User: The binder covers a surface of strands and glycine-rich loops, edged by a helix, on UPF0235 protein GX547_10685 from the PVC group.

The target sequence is MPGETPQLAITARPGGIELRVKVVPGASRSRLAGRLGDALKVAVAAPPEGGKANAALIELLASALGVKRADVAVVSGHGNPLKRVSVNGISVADARARLSGAE

The starting binder is SEELERAVRIVRYAVMELLEGSGEELRREAEKFFRELKKEKTKEEIAEKFYEFAREKFGISREEALELVEDQYEVLND

Predicted complex (target, then binder):
Amino acid sequence: MPGETPQLAITARPGGIELRVKVVPGASRSRLAGRLGDALKVAVAAPPEGGKANAALIELLASALGVKRADVAVVSGHGNPLKRVSVNGISVADARARLSGAE
Amino acid sequence: SEELERAVRIVRYAVMELLEGSGEELRREAEKFFRELKKEKTKEEIAEKFYEFAREKFGISREEALELVEDQYEVLND
Repeated sequence: MPGETPQLAITARPGGIELRVKVVPGASRSRLAGRLGDALKVAVAAPPEGGKANAALIELLASALGVKRADVAVVSGHGNPLKRVSVNGISVADARARLSGAE
Repeated sequence: SEELERAVRIVRYAVMELLEGSGEELRREAEKFFRELKKEKTKEEIAEKFYEFAREKFGISREEALELVEDQYEVLND
């Protein structure tokens, strides 16, 4: 969305990055689904129960960012529609490039 | 009806995602809430009950709750 869309808020941290993600469970396929303000929106092909949505999120982001699943962690998010997600092994610039072109 | 069943399912998915990592008591409250939702007669009543539950239990504004429902609706119709 040209000119009026804020960038994803991707922050540097030791060894990687952090961003906020809204996860929508129950999709037919896991996919990047645009943005909610400065947070990333994703749909995951997993139900919300038993940690399955978080596992699918980790898989999706690891693939999209070119890192291992072990490099992706959901840091917080219970009771909050936005989850904080950390990703090791990637720079802010590389993450932004990969996420801005994939939808 | 199918429309009402879909509305309950949408709310259930939204609530269950919010419950990720929460304790047993809140999960039991949510299960009771889902059973009560099935007694509502319109999707508008179902949505209003969700907005109240989301605000009371998670501190989520009506506007945020509306977005959760809209996003969940889009995904489950995918």

How do they meet?

Model: The binder's first and fourth helices lie over the target's V24 to A27, with the first also reaching P48 and the fourth K22 and K41. Binder L18, F58 and I60 meet the target loop around G79 and P81. All structures and outcomes here come from computation, with nothing measured.

User: Binder E20 sits in a loop, just grazing target P48, G51, N54, H78 and K83. Would E20->K disrupt binding?

Model: Yes, predicted binding is badly disrupted, and no reliable pose emerges. Reversing the charge near target K83 may be unfavorable.

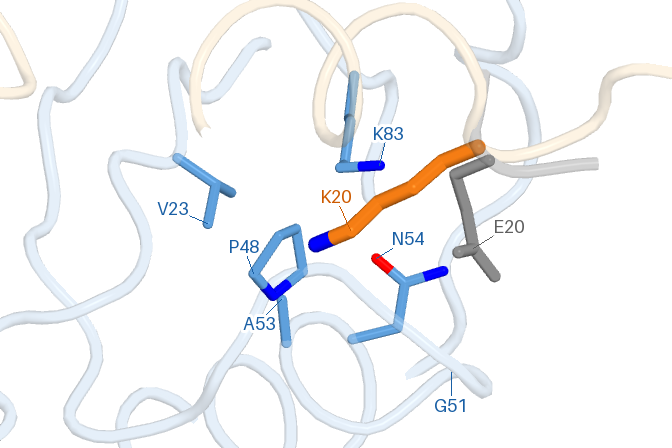
E20->K, overlaid on the earlier pose near target G51, N54 and K83, with the old side chain gray, the new one orange and target residues blue. Only one of the repeated predictions is pictured each time, with dashes for its possible hydrogen bonds; the description keeps to bonds found in a majority of the models.

User: Binder loop residue S22 brushes target H78, and L68 in the fourth helix rests on target P81. Can I order S22->R with L68->Y without worrying about losing binding?

Model: No, predicted binding drops sharply. The complex is too uncertain to read, and this design cannot separate the two enlargements.

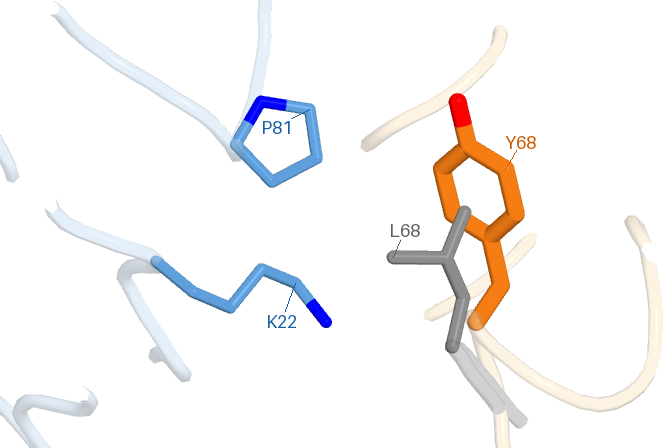
L68->Y beside target K22 and P81.

User: Binder E17, in the first helix, lies against target P25 and forms a salt bridge with K83. Which way does E17->Y shift affinity?

Model: Upward; predicted affinity rises, making this the current lead. The tyrosine packs against target V23, P25, P48, A53 and K83 and hydrogen bonds to N54. Binder E20 gains a hydrogen bond to the target's G51 backbone, while binder R12 loses its salt bridge to target E49. Filling a largely nonpolar pocket seems worth more than the lost charge pairs.

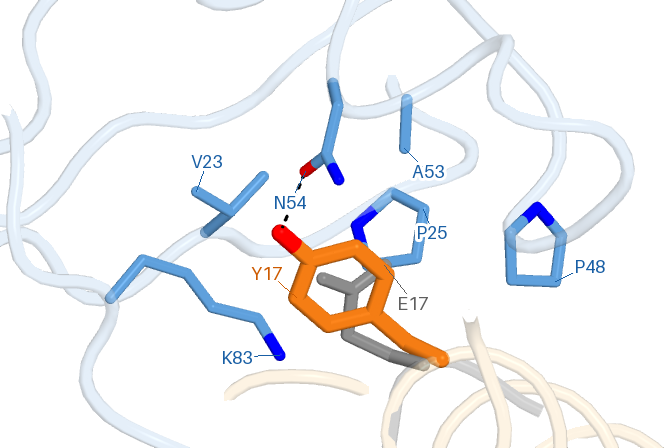
E17->Y among target V23, P25, P48, A53, N54 and K83.

User: With binder E20 now bonded to the target's G51 backbone, would E20->Y disrupt binding?

Model: Yes, the predicted loss is large. The ring lies on target G51 and N54, but the hydrogen bond is gone, and binder L18 stops packing on target G79. The R12 salt bridge returns without rescuing the design. Since lysine also fares poorly, this spot may favor glutamate's charge and hydrogen bonding.

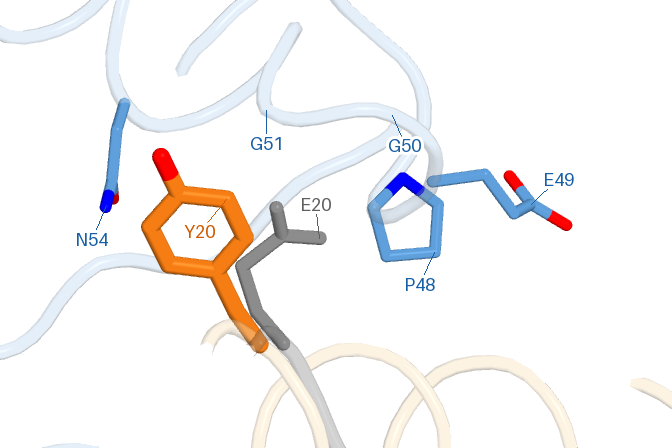
E20->Y near target G51 and N54.

User: Binder Y13, in the first helix, covers target P25, G26 and P48. Can I order Y13->W and expect to keep binding?

Model: No, binding likely drops steeply. Tryptophan keeps those partners and adds target P47, so the contacts don't explain the loss. Perhaps the larger ring fits less well between the prolines.

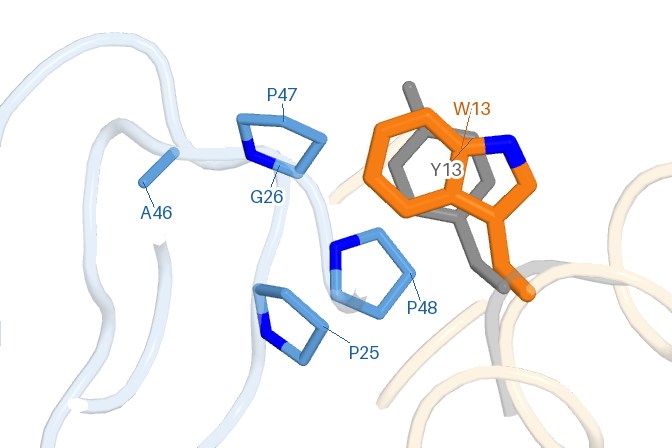
W13 in place of Y13, beside target P25, G26, P47 and P48.

User: Binder L18, in the first helix, touches target G79, N80 and P81, with a backbone-to-backbone hydrogen bond to G79. Predict the direction for L18->E.

Model: Downward; affinity likely drops. Glutamate keeps the backbone bond and P81 contact and pairs with target K83, but stops packing on G79 and N80. Binder M16 picks up contact with target E49. The salt bridge apparently cannot replace leucine's nonpolar fit.

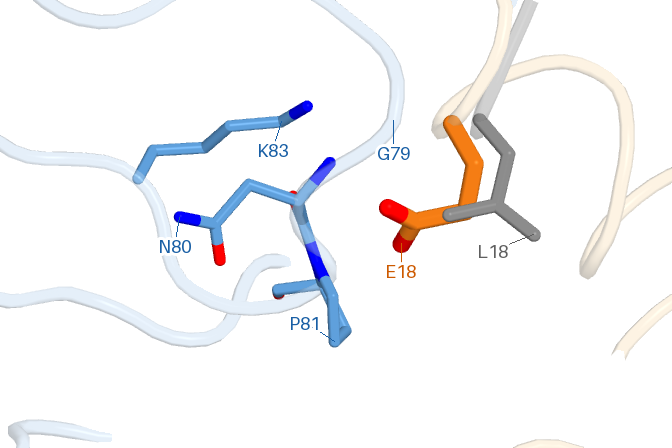
L18->E by target G79, N80, P81 and K83.

User: Binder G21, in the loop, hardly reaches target H78. Would G21->Y disrupt binding?

Model: Yes, severely, in the prediction. The ring contacts target G51 and H78, but binder E20 loses its hydrogen bond and binder S22 loses contact with H78. Glycine may permit a loop shape that positions both neighbors.

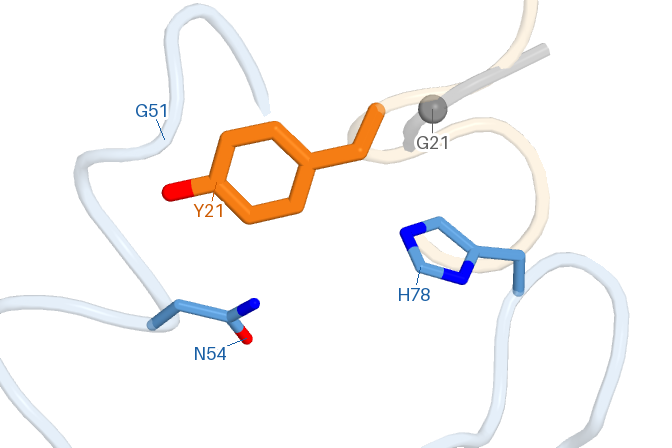
G21->Y near target G51, N54 and H78.

User: Binder F58, in the third helix, rests on target G79. Binder D71, in the fourth, touches target V24 and forms salt bridges with K22 and K41. Is F58->R with D71->Q safe to order?

Model: No, expected binding falls a long way, with no dependable pose. Removing an aromatic contact or neutralizing the lysines' partner could each be costly, but their shares are unknown.

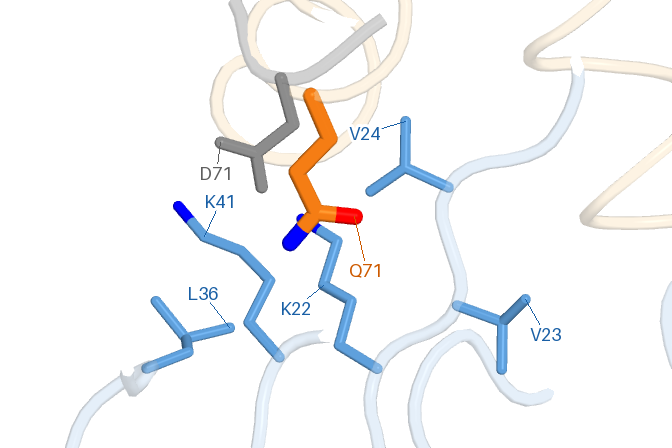
D71->Q, overlaid on the earlier pose near target K22, V24 and K41.

User: Binder F33, in the second helix, has no lasting target contact, and F58 sits on target G79. Where do F33->L and F58->W together move affinity?

Model: Upward, by prediction, and both swaps join the current lead. W58 stays on G79 and adds a hydrogen bond to target H78, while L33 remains off the interface. Binder Y17 gains packing on target N54, and binder D78 loses its salt bridge to target R31. Tryptophan's ring NH, which phenylalanine lacks, is a plausible reason, though neither swap is isolated.

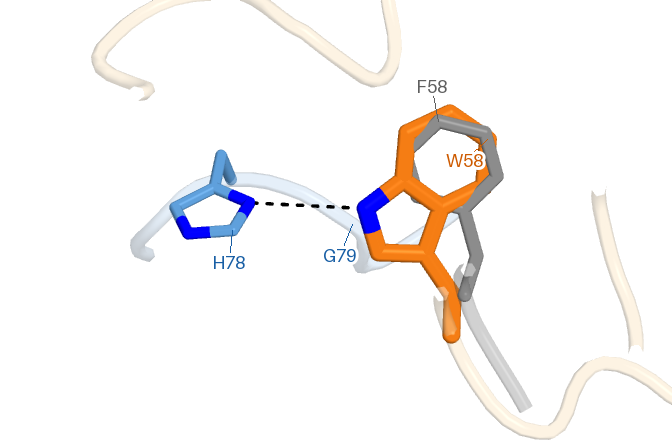
F58->W beside target H78 and G79.

User: Binder L68 now touches target K22 and P81. Would L68->Y alone disrupt binding?

Model: Yes, modelled binding is much weaker. Tyrosine keeps both partners and the D78 salt bridge returns, but binder S22 and W58 lose their interactions with target H78. The extra bulk may shift the binder against that loop.

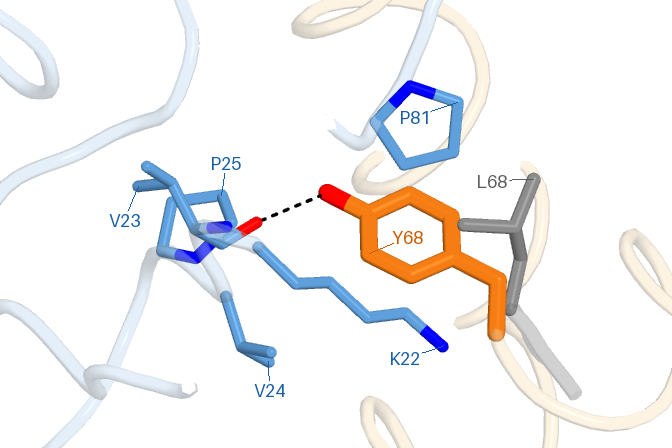
L68->Y near target K22, V24 and P81.

User: Binder S22 lies against target H78. Can I order S22->R by itself without risking binding?

Model: No, a large drop is predicted. Arginine still touches H78, and the D78 salt bridge reappears. However, binder L18 loses its backbone bond and packing with target G79, and W58 loses its hydrogen bond. A long, charged side chain probably unsettles this junction.

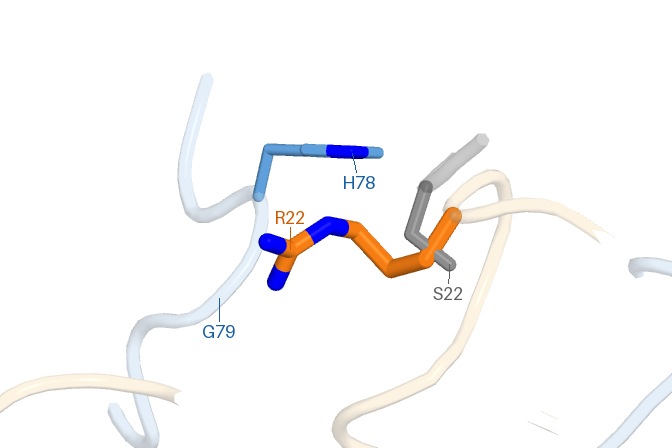
S22->R beside target H78 and G79.

User: Binder K49, in the third helix, makes no consistent target contact. Predict how K49->R shifts affinity.

Model: Upward; affinity likely rises, and this becomes the current lead. Arginine makes no steady contact either. Binder D78 regains its salt bridge to target R31, but that also happens in much poorer designs, so the contacts leave the gain unexplained.

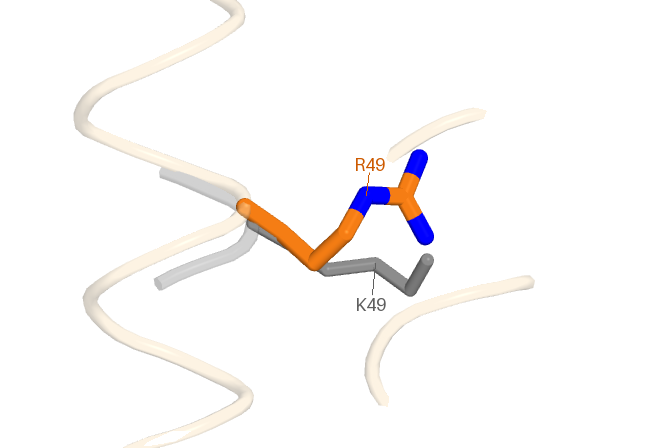
K49->R, with no target residue close enough to draw.

User: Binder L18 packs against target G79 and P81 and keeps its backbone bond to G79. Would L18->I disrupt binding?

Model: Yes, predicted binding weakens. Isoleucine keeps those contacts and adds target N80, and the R12 salt bridge returns, but binder S22 and W58 lose their hold on target H78. Taken with the glutamate result, this suggests that leucine's shape matters as well as its nonpolar character.

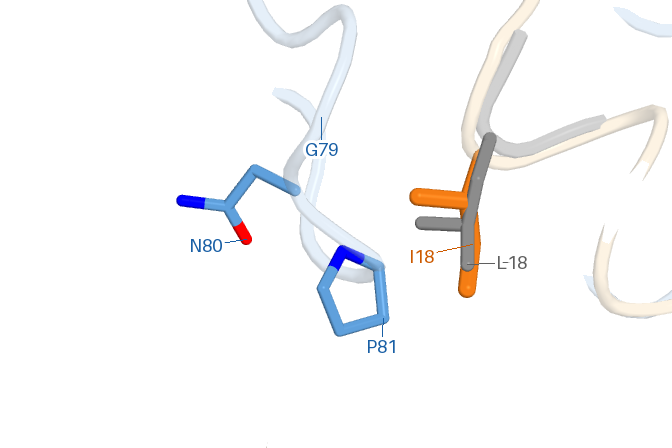
L18->I by target G79, N80 and P81.

User: Binder Y17 occupies the pocket of target V23, P25, P48, A53, N54 and K83, hydrogen bonding to N54. Can I order Y17->E without losing binding?

Model: No, binding is expected to fall sharply. Glutamate has only the P25 contact and K83 salt bridge, and binder W58 loses its hydrogen bond. This reversal supports the idea that the pocket needs filling.

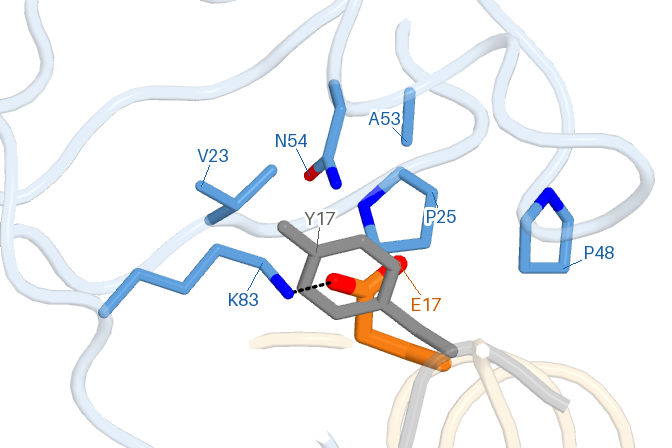
Y17->E among target V23, P25, P48, A53, N54 and K83.

User: Binder S22 touches target H78, while D71 packs on target K22 and V24 and pairs with K22 and K41. Which way do S22->N and D71->Y take affinity?

Model: Far downward in the prediction, without a trustworthy pose. Both designs that remove the aspartate fare badly, which suggests the lysines favor an acid, but each carries another swap.

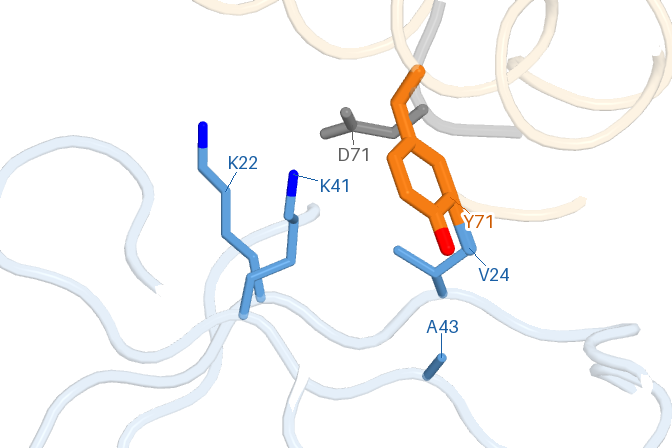
D71->Y near target K22, V24, K41 and A43.

User: Binder Y17 fills its pocket, and Q72, in the fourth helix, hydrogen bonds to the target's P25 backbone. Would Y17->M with Q72->V disrupt binding?

Model: Yes, predicted binding suffers greatly, and the pose is unresolved. Methionine lacks tyrosine's ring and hydroxyl, and valine's side chain cannot hydrogen bond. Either or both could be responsible.

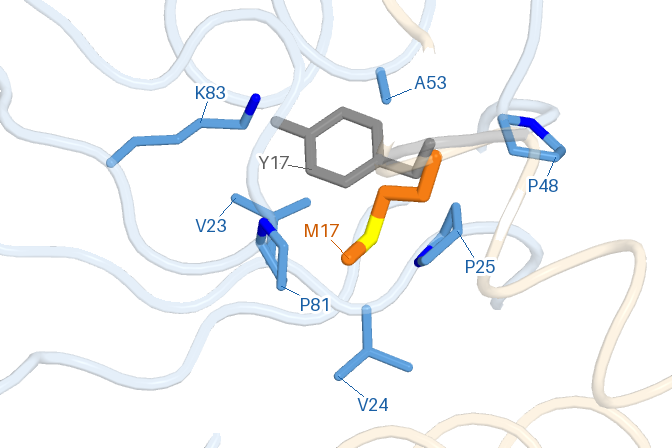
Y17->M near target V23, P25, P48, A53 and K83.

User: Which design is best overall?

Model: The one carrying E17->Y, F33->L, K49->R and F58->W. It is predicted to bind far better than the start, with a confidently modelled interface.

Its sequence is SEELERAVRIVRYAVMYLLEGSGEELRREAEKLFRELKKEKTKEEIAERFYEFAREKWGISREEALELVEDQYEVLND

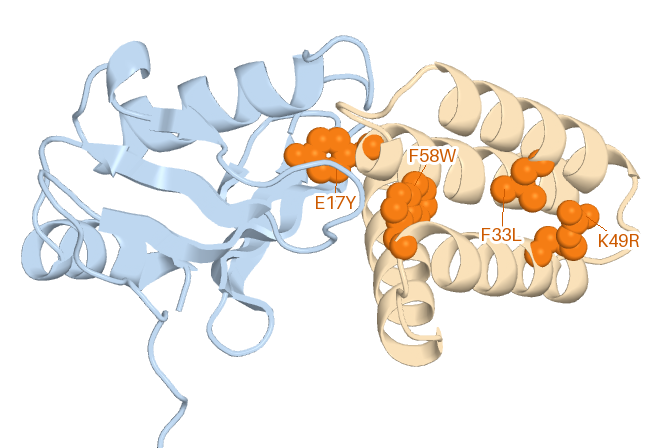
The final complex, with the target pale blue, the binder pale orange and side chains changed from the start as orange spheres.

User: What does this target want from a binder?

Model: Most clearly, the predictions favor tyrosine at binder position 17, filling the pocket between target P25 and P48 and bonding to N54. They also favor Y13 over those prolines, L18 and L68 against target P81, and a binder loop with acidic E20, flexible G21 and small S22.

Less certain, because they change only in pairs, are W58 bonding to target H78, acidic D71 facing target K22 and K41, and polar Q72 at the target's P25 backbone. L33 and R49 are carried along without direct contacts.

The predictions argue against extra bulk at binder positions 13, 21, 22 and 68, lysine or tyrosine at 20, and trading the packing at 17 or 18 for a salt bridge. An added contact often comes with weaker predicted binding when neighboring residues lose their hold on target H78 and G79.